# Editing an antibody Fv against a Bacteroidota nucleotidyl transferase domain protein

A tyrosine on a helix lay at the centre of this binding site, with hydrophobic and acidic side chains around it. It belonged to a polymerase nucleotidyl transferase domain-containing protein from unclassified Bacteroidota, of which the sequence below may be a single domain.

Target: MDEILLNTNKIVLGQVKSALEKTFKHEIKDVILFGSRAKGNANKYSDYDILLILNKDQYDWKYKHKIMGVIYDIELEKNVYIDIHILSEHELKNTLRGTQQIFTSAVKHGVYA

Starting antibody Fv: VH: QVQLVQSGAEVKKPGSSVKVSCKASGGSLNRFGISWVRQAPGQGLEWMGWIIRSYGTTNYAQKFQGRVIITADESSNTAYMELNSLKSEDTAVYYCAKLNVLVLSPELLPFGPTADIWGQGTMVTVSS VL: DIVLTQTPLSLPVSLGDQASISCRSSQSVVDSNGDTWLHWYLQKPGQSPKLLIYKVSKRYSGVPDRFSGSGSGTDFTLKISRVEAEDLGVYFCSQLDNDSRITFGAGTKLELK

Predicted structure:
């Protein structure tokens, strides 16, 4: 695995977490990189597949819109492409959505910020 | 990063049509939109329209409504702009530009598209 | 349609000067979410336009901090703190209206005295 690309992935992942925590504080539980960049088969142009785990049990479209605004700005400011997936801790543990393999795999094998 | 490569220069006669292609690499047309902007020699930028495949929508500048057709082929990752009934004043460089958008549900207001990455431009000359 | 009026149309400078370019819209460019989709582009001779500033004041990836944008309502300004040779060219403002239609200002040519 390219050490420069791995370091770049961690820097971007940390920037995403930092930007989200600046606005949402403790409501951000985990920011997890998964997909090709986490598996080591990406190039520098590959998407950042990111799972965001929230401490909140419920959130509405306005809350989601604010999160997406932070991601929008990072994409333009860092010239990166982010595919963000949002899941509450409640959804992860207590709903059928949390059982999907994409999310369970990301939680178990992903790179935590 | 995304790169946009446009088809080559064209010389056209008045009354004919032109179809300019814009092939994307480094990203998928189902993740961003494509805007078309033209620039006549020595003049400013004139927006023609955009297509955002993820929204299922196309939007045209009023001036070009009925003359321009903007499409995208996801399988070839290529957008197209076709301009019909060409006139000498349509002589211009035609640019495609990537629109940064977020994929949102239909119930949410979309973020405003921002043109960040531009193709190299395609010169279209209309002369008799 | 919203009309963007740029002043001046031509701005002669010496290298190292401060430069200021105005963009005035015929009506408010604030969307229903409170976002202002007013952007600035630079087009160097023989080149495609390049994004400099998006959403009034945010610098695009790789844009030096000598570029700054400001404004609100209908009046917007791009400033260059110390003009360098690479900054010469034509500056355009652009906006997105409530129907998601884009318009551009006529451009301001930044050129040497």
């Amino acid at each position: 695995m390219d050490e420069i690309l791995l370091n770049t992935n961690k820097i971007v992942l940390g920037q995403v977490k930092s930007a989200l925590e600046k606005t949402f504080k403790h409501e951000i539980k985990d920011v997890i990189l998964f997909g090709s960049r986490a598996k080591g088969n990406a190039n520098k142009y590959s998407d950042y597949d990111i799972l965001l785990i929230l401490n909140k049990d419920q959130y509405d479209w306005k809350y989601k819109h604010k999160i997406m605004g932070v991601i929008y700005d990072i994409e333009l400011e860092k010239n990166v492409y982010i595919d963000i997936h949002i899941l509450s801790e409640h959804e992860l543990k207590n709903t059928l959505r949390g059982t999907q393999q994409i999310f369970t795999s990301a939680v178990k094998h992903g790179v935590y910020a | 990063q995304v790169q946009l490569v446009q088809s080559g220069a064209e010389v056209k006669k008045p009354g004919s049509s032109v179809k300019v292609s814009c092939k994307a690499s480094g990203g998928s047309l189902n993740r961003f939109g494509i805007s078309w902007v033209r620039q006549a020699p020595g003049q400013g930028l004139e927006w023609m329209g955009w297509i955002i495949r993820s929204y299922g929508t196309t939007n045209y500048a009023q001036k070009f409504q009925g003359r321009v057709i903007i499409t995208a082929d996801e399988s070839s990752n290529t957008a197209y702009m076709e301009l019909n009934s060409l006139k000498s004043e349509d002589t211009a460089v035609y640019y495609c530009a990537k629109l940064n958008v977020l994929v949102l549900s239909p119930e949410l207001l979309p973020f405003g598209p921002t043109a960040d990455i531009w193709g190299q431009g395609t010169m279209v000359t209309v002369s008799s | 349609d919203i009309v963007l009026t740029q002043t001046p149309l031509s701005l002669p400078v010496s290298l190292g000067d401060q430069a200021s370019i105005s963009c005035r819209s015929s009506q408010s460019v604030v969307d229903s979410n409170g976002d202002t989709w007013l952007h600035w582009y630079l087009q160097k001779p023989g080149q495609s336009p390049k994004l400099l500033i998006y959403k009034v004041s945010k610098r695009y990836s790789g844009v030096p901090d000598r570029f700054s944008g400001s404004g609100s309502g209908t009046d917007f300004t791009l400033k260059i703190s110390r003009v360098e040779a690479e900054d010469l060219g034509v500056y355009f403002c652009s906006q997105l209206d409530n129907d998601s239609r884009i318009t551009f200002g006529a451009g301001t040519k930044l050129e040497l005295k």

Every structure and effect reported here came from a prediction model's assessment of the interface, and none was measured. Numbering is sequential along each chain and follows no antibody scheme. Binder residues carry HC for the heavy chain or LC for the light chain, and residues without a prefix belong to the target.

In the starting model, CDR-H3 and LC Trp37 surrounded the central tyrosine, Tyr72. CDR-L2 and the nearby framework covered Asp73, Leu76 and Glu77, while CDR-H1 reached Asp47 on a loop and Tyr81 on a strand. A script chose the edits, and each mutant was built on the running best and compared with it.

## The acidic end of the helix and the CDR3 loops

The first mutant carried LC Y54E, replacing a CDR-L2 tyrosine that rested against Asp73 and Leu76. This edit was expected to weaken binding greatly. The model could no longer place the antibody with confidence, so there were no new contacts to read. A plausible explanation was that glutamate removed the ring covering Leu76 and brought negative charge toward Asp73 and Glu77. The starting design remained the running best.

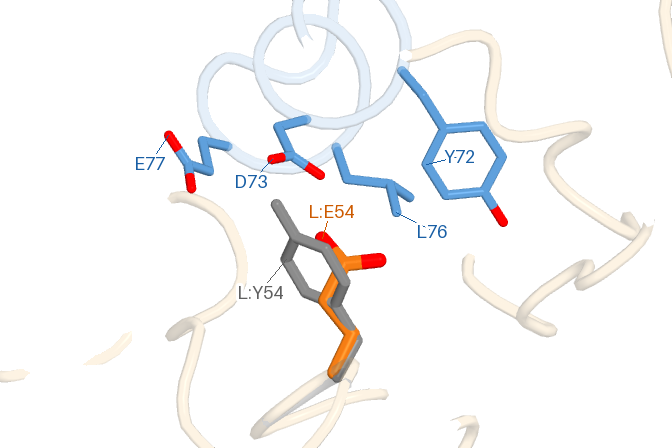
LC Y54E is shown with the old side chain in gray, the new one in orange, and target residues Tyr72, Asp73, Leu76 and Glu77 in blue. Only one of the repeated predictions is pictured each time, with dashes for its possible hydrogen bonds; the text follows the consensus of the predictions, so the two can differ.

HC L108E changed a CDR-H3 leucine that only grazed Trp61. The computed verdict on this mutant was an equivalent binder. The glutamate lay against Trp61, while HC Arg31 lost its packing with Tyr81. This peripheral position apparently tolerated a charge without profiting from it, and the edit was not kept.

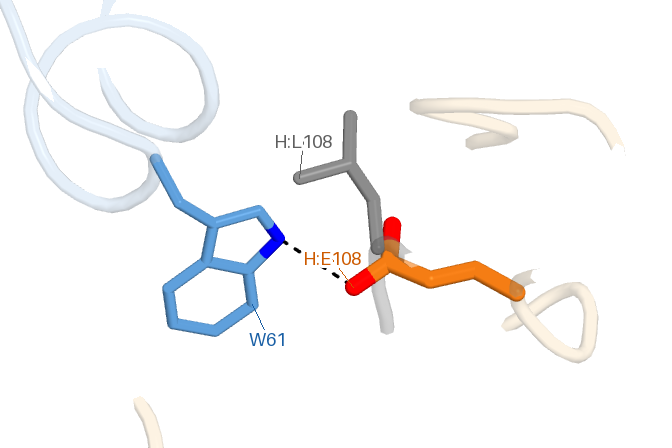
HC L108E is shown beside target Trp61.

LC L96V shortened a CDR-L3 leucine that had no persistent contact with the target. Predicted affinity rose relative to the running best. The valine did not engage the target either, but contacts shifted elsewhere. HC Leu104 gained a backbone hydrogen bond to Lys64 and packing with His65, and LC Lys55 settled against Tyr72. Meanwhile HC Phe111 left His65 and Met68, and HC Asn100 lost its backbone bond to Tyr72. The smaller side chain may have acted indirectly, by letting CDR-H3 sit differently. The edit was carried forward.

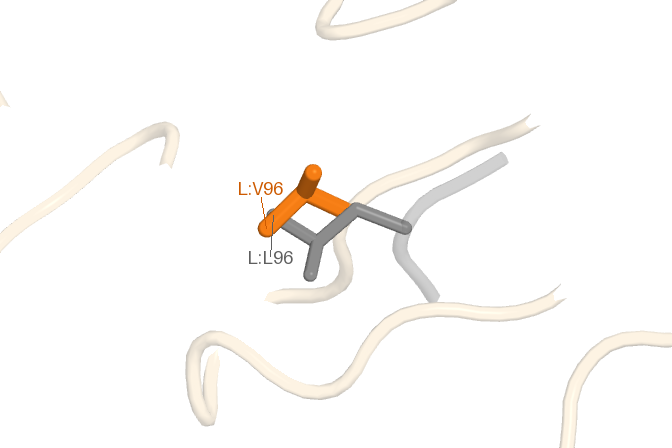
LC L96V is shown, with no target residue near enough to be drawn.

HC D116N turned an acid into an amide at the base of CDR-H3, where the aspartate leaned on Leu76. The model expected binding to rise. Asparagine preserved that packing and added hydrogen bonds to Asn79 and the backbone of Leu76, while LC Ser61 rearranged its contacts with Glu77. An amide can donate a hydrogen bond to a backbone carbonyl, which a carboxylate cannot. That ability, along with less negative charge near an acidic surface, probably explained the gain. This mutant became the running best.

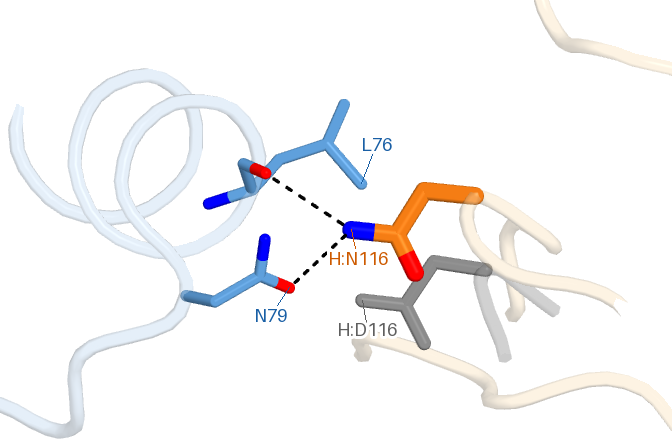
HC D116N is shown with target Leu76 and Asn79.

## The heavy-chain loops facing Tyr81 and Tyr72

The next mutant combined HC R31D, HC K98W and HC V101W. HC Arg31 had formed a salt bridge with Asp47 and lain against both it and Tyr81. HC Lys98 had hydrogen-bonded to Asn79, and HC Val101 had only brushed Tyr72 and Glu75. The model's output was impaired binding. HC Asp31 still met Tyr81 but put a negative charge beside Asp47, HC Trp98 lost hold of the target, and HC Trp101 remained marginal. Repulsion and the missing polar bonds were likely causes, although their shares could not be separated. All three edits were dropped.

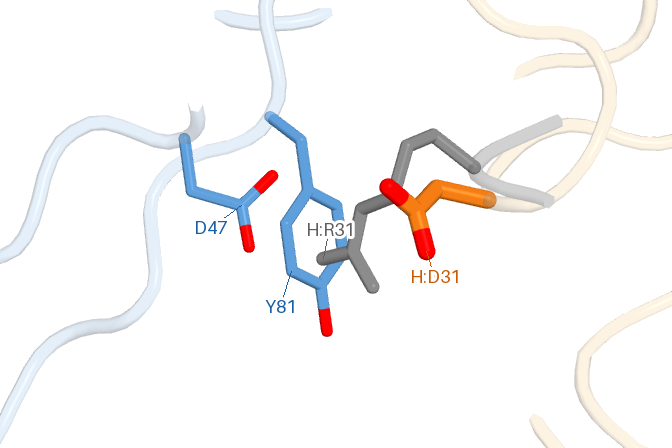
HC R31D is shown with target Asp47 and Tyr81.

HC P110K replaced a CDR-H3 proline that made no lasting contact with the target. This mutant was predicted to bind about equally well. The lysine also stayed clear. Elsewhere in the loop, backbone hydrogen bonds to Tyr72 and His65 appeared, while HC Leu104 let go of Trp61 and Lys64. The gains and losses may have cancelled, and the proline was retained.

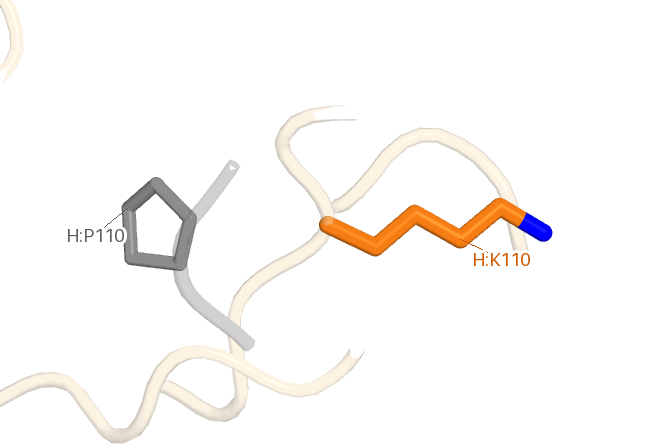
HC P110K is shown, with no target residue within drawing distance.

HC S54M, HC G112A and HC P113F came together. Of the old residues, only HC Gly112 consistently touched the target, through a backbone hydrogen bond to Tyr72. The combination was expected to improve binding. HC Met54 reached from CDR-H2 to Tyr81, HC Ala112 gave up the glycine's bond, and HC Phe113 skimmed Tyr72. Along CDR-H3, HC Asn100 and HC Val103 gained backbone bonds to Tyr72 and His65 respectively, and HC Pro106 met Trp61 as HC Leu104 withdrew. Flexible, sulfur-containing methionine suits an aromatic partner, but a reshaped CDR-H3 could equally have supplied the benefit. The three edits were carried forward as a set.

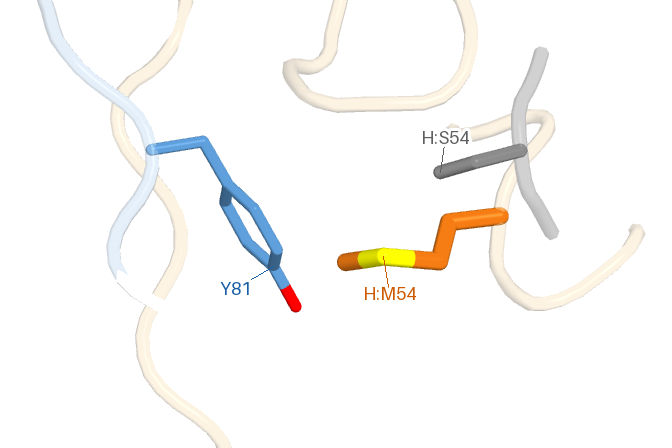
HC S54M is shown beside target Tyr81.

## CDR-L2 and the surroundings of Leu76

Another mutant joined HC V103L, LC N33I and LC Y54K. HC Val103 had bonded to His65 through its backbone, and LC Asn33 had touched Trp61 and His65, hydrogen-bonding to the latter. LC Tyr54 by now covered Asp73, Leu76 and Glu77, with a hydrogen bond to Glu77. The predicted verdict was a severely impaired binder.

HC Leu103 kept the backbone bond and reached Trp61, LC Ile33 retained only packing with His65, and HC Met54 left Tyr81. LC Lys54 still touched Leu76 and formed salt bridges with Asp73 and Glu77. Those bridges apparently could not offset the other changes, perhaps because exposed charges must shed water to pair. The running best stood.

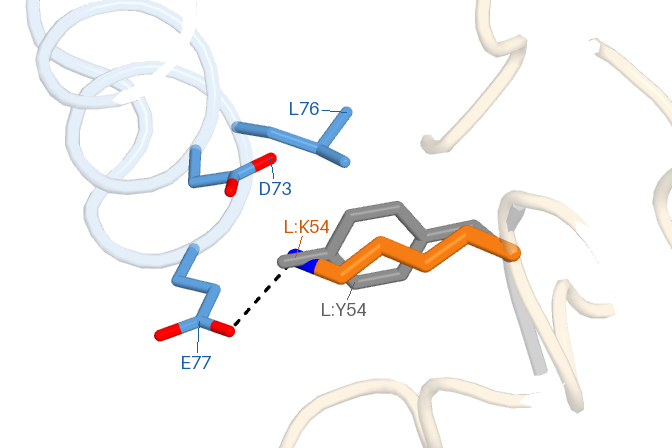
LC Y54K is shown with target Asp73, Leu76 and Glu77.

LC Y54W, made alone, put a larger aromatic ring in place of the same tyrosine over Asp73, Leu76 and Glu77. Modelled affinity fell relative to the running best. Tryptophan covered the same residues but hydrogen-bonded to Asp73 instead of Glu77, and LC Lys55 gained a salt bridge with Asp73. However, LC Tyr60 left Glu77, LC Asn33 lost its bond to His65, and HC Met54 left Tyr81. Taken with the glutamate and lysine mutants, this suggested that tyrosine's particular size and hydroxyl suited the position. The edit was discarded.

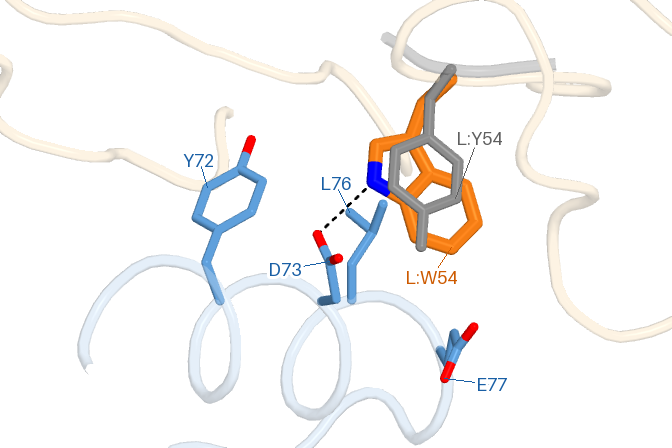
LC Y54W is shown with target Tyr72, Asp73, Leu76 and Glu77.

HC N100T altered an asparagine nestled against Tyr72, Glu75 and Leu76, which hydrogen-bonded to Tyr72 through both backbone and side chain. The model expected binding to hold. Threonine kept the packing and the backbone bond but lost the side-chain bond, while LC Tyr54 gained a hydrogen bond to Asp73. The amide thus seemed dispensable if another small polar residue filled the space. The running best was unchanged.

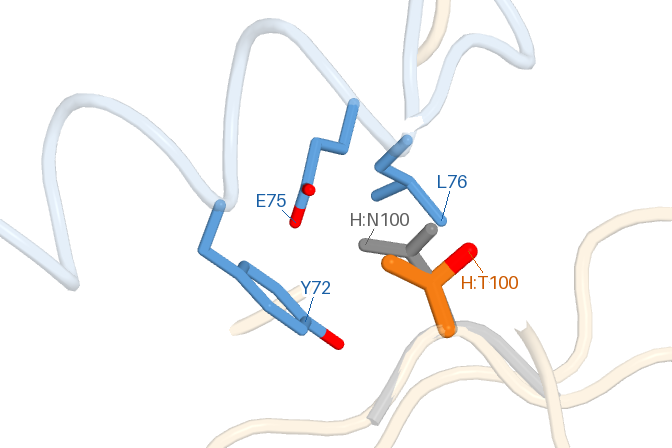
HC N100T is shown with target Tyr72, Glu75 and Leu76.

HC T114L replaced a threonine that touched Leu76 and hydrogen-bonded to Tyr72 through its backbone and its hydroxyl. The model returned impaired binding to the target. Leucine kept the backbone bond and pressed against Tyr72 and Leu76, but had no hydroxyl to offer. LC Tyr54 and LC Tyr60 also lost their packing with Glu77. Hydrophobic bulk was probably a poor trade for the polar bond, and it may have nudged the light chain aside. The threonine stayed.

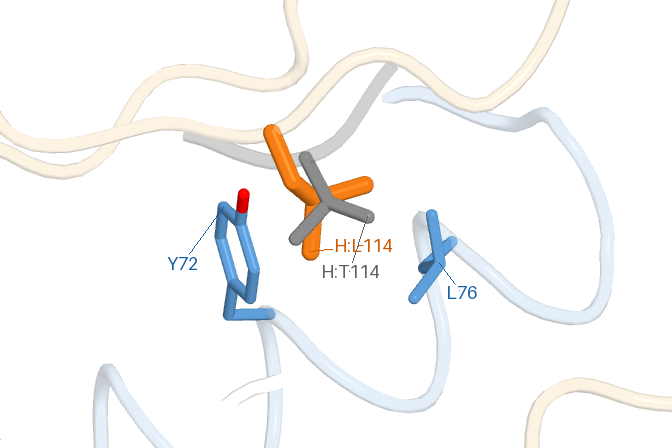
HC T114L is shown with target Tyr72 and Leu76.

## The rim at Tyr45, Asp47 and Asn79

HC G26S added a small side chain in CDR-H1, where glycine had made glancing contact with Tyr45. By the model's estimate, this mutant bound about equally well. Serine rested against Tyr45, and no other contact changed. A small patch at the exposed rim presumably contributed little, and the edit was not adopted.

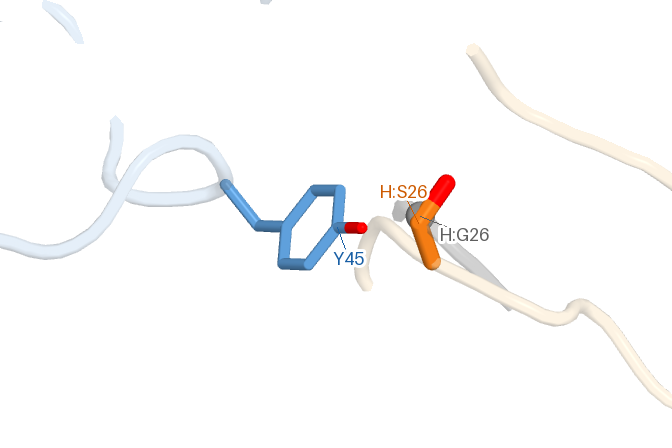
HC G26S is shown beside target Tyr45.

HC M54I, HC K98Q and LC Y54K changed the methionine on Tyr81, the lysine bonded to Asn79, and the tyrosine over Asp73, Leu76 and Glu77. Together they were expected to weaken binding sharply. HC Ile54 no longer reached the target, and HC Gln98 bonded to Tyr81 instead of Asn79. LC Lys54 touched only Leu76, this time without salt bridges. HC Asn116 also lost its hydrogen bonds to Leu76 and Asn79. No single edit could be blamed, though the earlier mutants made the loss of LC Tyr54 a strong suspect. None was kept.

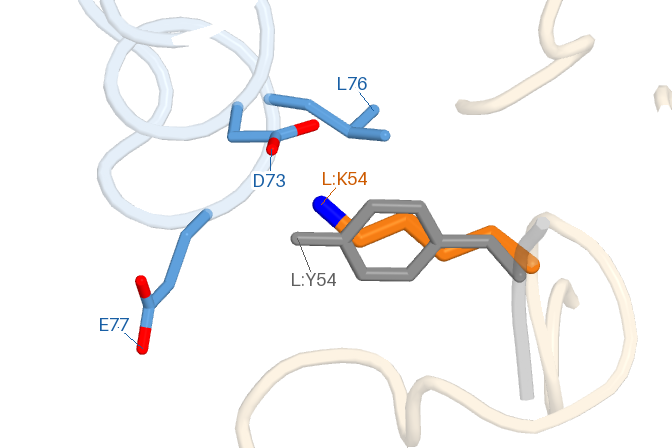
LC Y54K is shown in this mutant with target Asp73, Leu76 and Glu77.

HC R31L, HC N100R and LC K58R followed. HC Arg31 had engaged Asp47 and Tyr81, HC Asn100 had sat against Tyr72, Glu75 and Leu76, and LC Lys58 had formed a salt bridge with Asp73. The model's verdict was a greatly impaired binder. HC Arg100 gained a salt bridge with Glu75 and LC Arg58 maintained the one with Asp73, but HC Leu31 disengaged. HC Met54 left Tyr81, HC Lys98 lost its bond to Asn79, and HC Asn116 lost its bond to Leu76. Losing the Asp47 anchor, crowding the centre with arginine, or both may have displaced the heavy chain. The set was rejected.

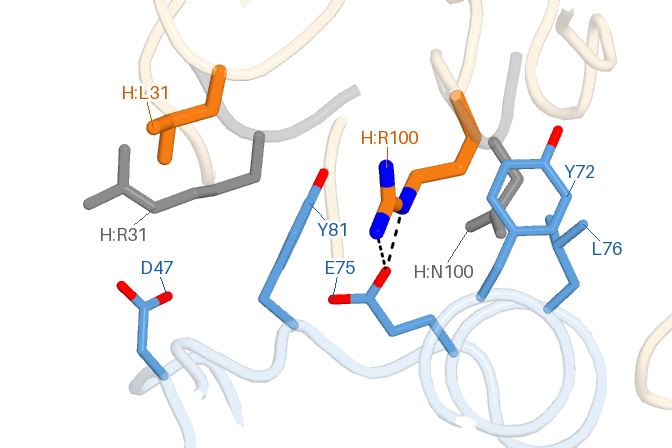
HC N100R and HC R31L are shown with target Asp47, Tyr72, Glu75, Leu76 and Tyr81.

HC R31S was combined with HC S105R and LC S61D. Besides the arginine paired with Asp47, these edits replaced HC Ser105, which scarcely reached Trp61, and LC Ser61, which hydrogen-bonded to the side chain and backbone of Glu77. Computed affinity fell relative to the running best. HC Ser31 still touched Tyr81 but offered Asp47 only a neutral hydrogen bond, and HC Arg105 stayed peripheral. LC Asp61 kept its own backbone bond to Glu77 while placing a like charge beside it. Poorer charge matching at either acid was a reasonable explanation, and the edits were set aside.

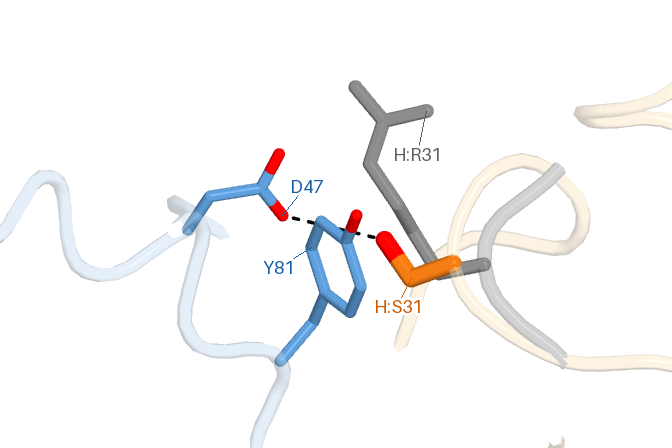
HC R31S is shown with target Asp47 and Tyr81.

## CDR-H3 along the helix face

HC L102P replaced a leucine that lay across His65, Met68 and Tyr72, on successive turns of the helix. The model expected binding to fall. Proline touched only Tyr72. HC Val103 lost its backbone bond to His65, HC Pro106 left Trp61 and HC Met54 left Tyr81, although LC Asp35 gained a bond to His65. Proline's short reach and constrained backbone probably both worked against the loop's fit. The leucine was retained.

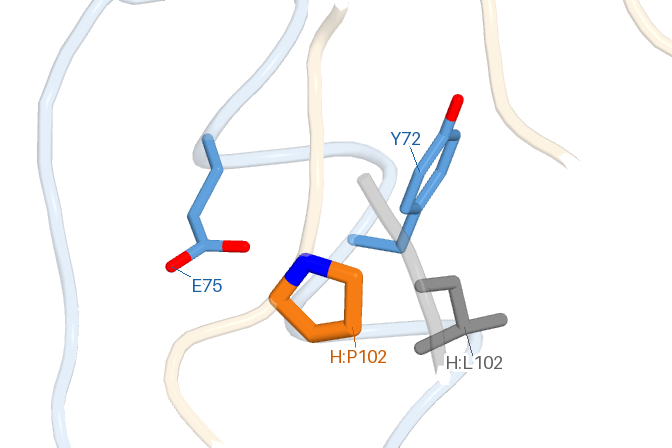
HC L102P is shown with target Tyr72 and Glu75.

## The whole interface

The best design overall carried LC L96V, HC D116N, HC S54M, HC G112A and HC P113F. It was predicted to bind far better than the starting Fv, and its interface was modelled with confidence.

Final design: VH: QVQLVQSGAEVKKPGSSVKVSCKASGGSLNRFGISWVRQAPGQGLEWMGWIIRMYGTTNYAQKFQGRVIITADESSNTAYMELNSLKSEDTAVYYCAKLNVLVLSPELLPFAFTANIWGQGTMVTVSS VL: DIVLTQTPLSLPVSLGDQASISCRSSQSVVDSNGDTWLHWYLQKPGQSPKLLIYKVSKRYSGVPDRFSGSGSGTDFTLKISRVEAEDLGVYFCSQVDNDSRITFGAGTKLELK

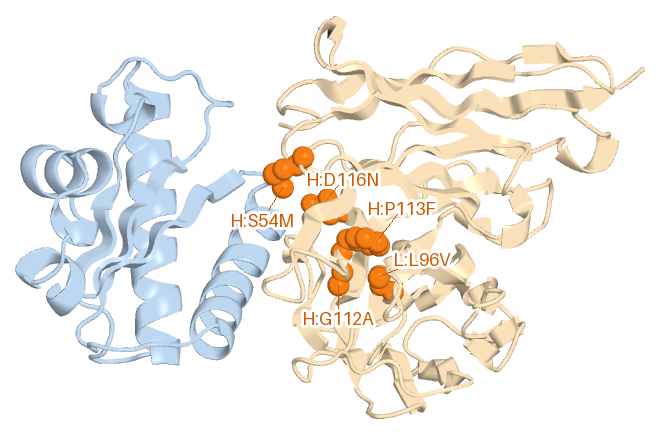
The final complex is shown with the target in pale blue, the binder in pale orange, and the side chains that differ from the start as orange spheres.

The predictions favored a binder that enclosed Tyr72 and Leu76 with closely fitted side chains and hydrogen bonds. In CDR-H3, that meant a small polar residue at HC 100, leucine's hydrophobic reach at HC 102, threonine's hydroxyl at HC 114, and an amide in place of an acid at HC 116. On the light chain, they favored tyrosine at LC 54 over every alternative tried, and valine at LC 96, apparently for an indirect effect.

Support for the outer contacts came from combined edits and was less certain. It pointed to arginine at HC 31 for Asp47, methionine at HC 54 for Tyr81, lysine at HC 98 for Asn79, and neutral hydrogen-bonding residues at LC 33 and LC 61 for His65 and Glu77. The predictions disfavored acids facing Asp47, Asp73 or Glu77, extra bulk at HC 114 or LC 54, and proline at HC 102. Even on this acidic surface, they favored keeping the existing fit over mutants that added salt bridges while disturbing it.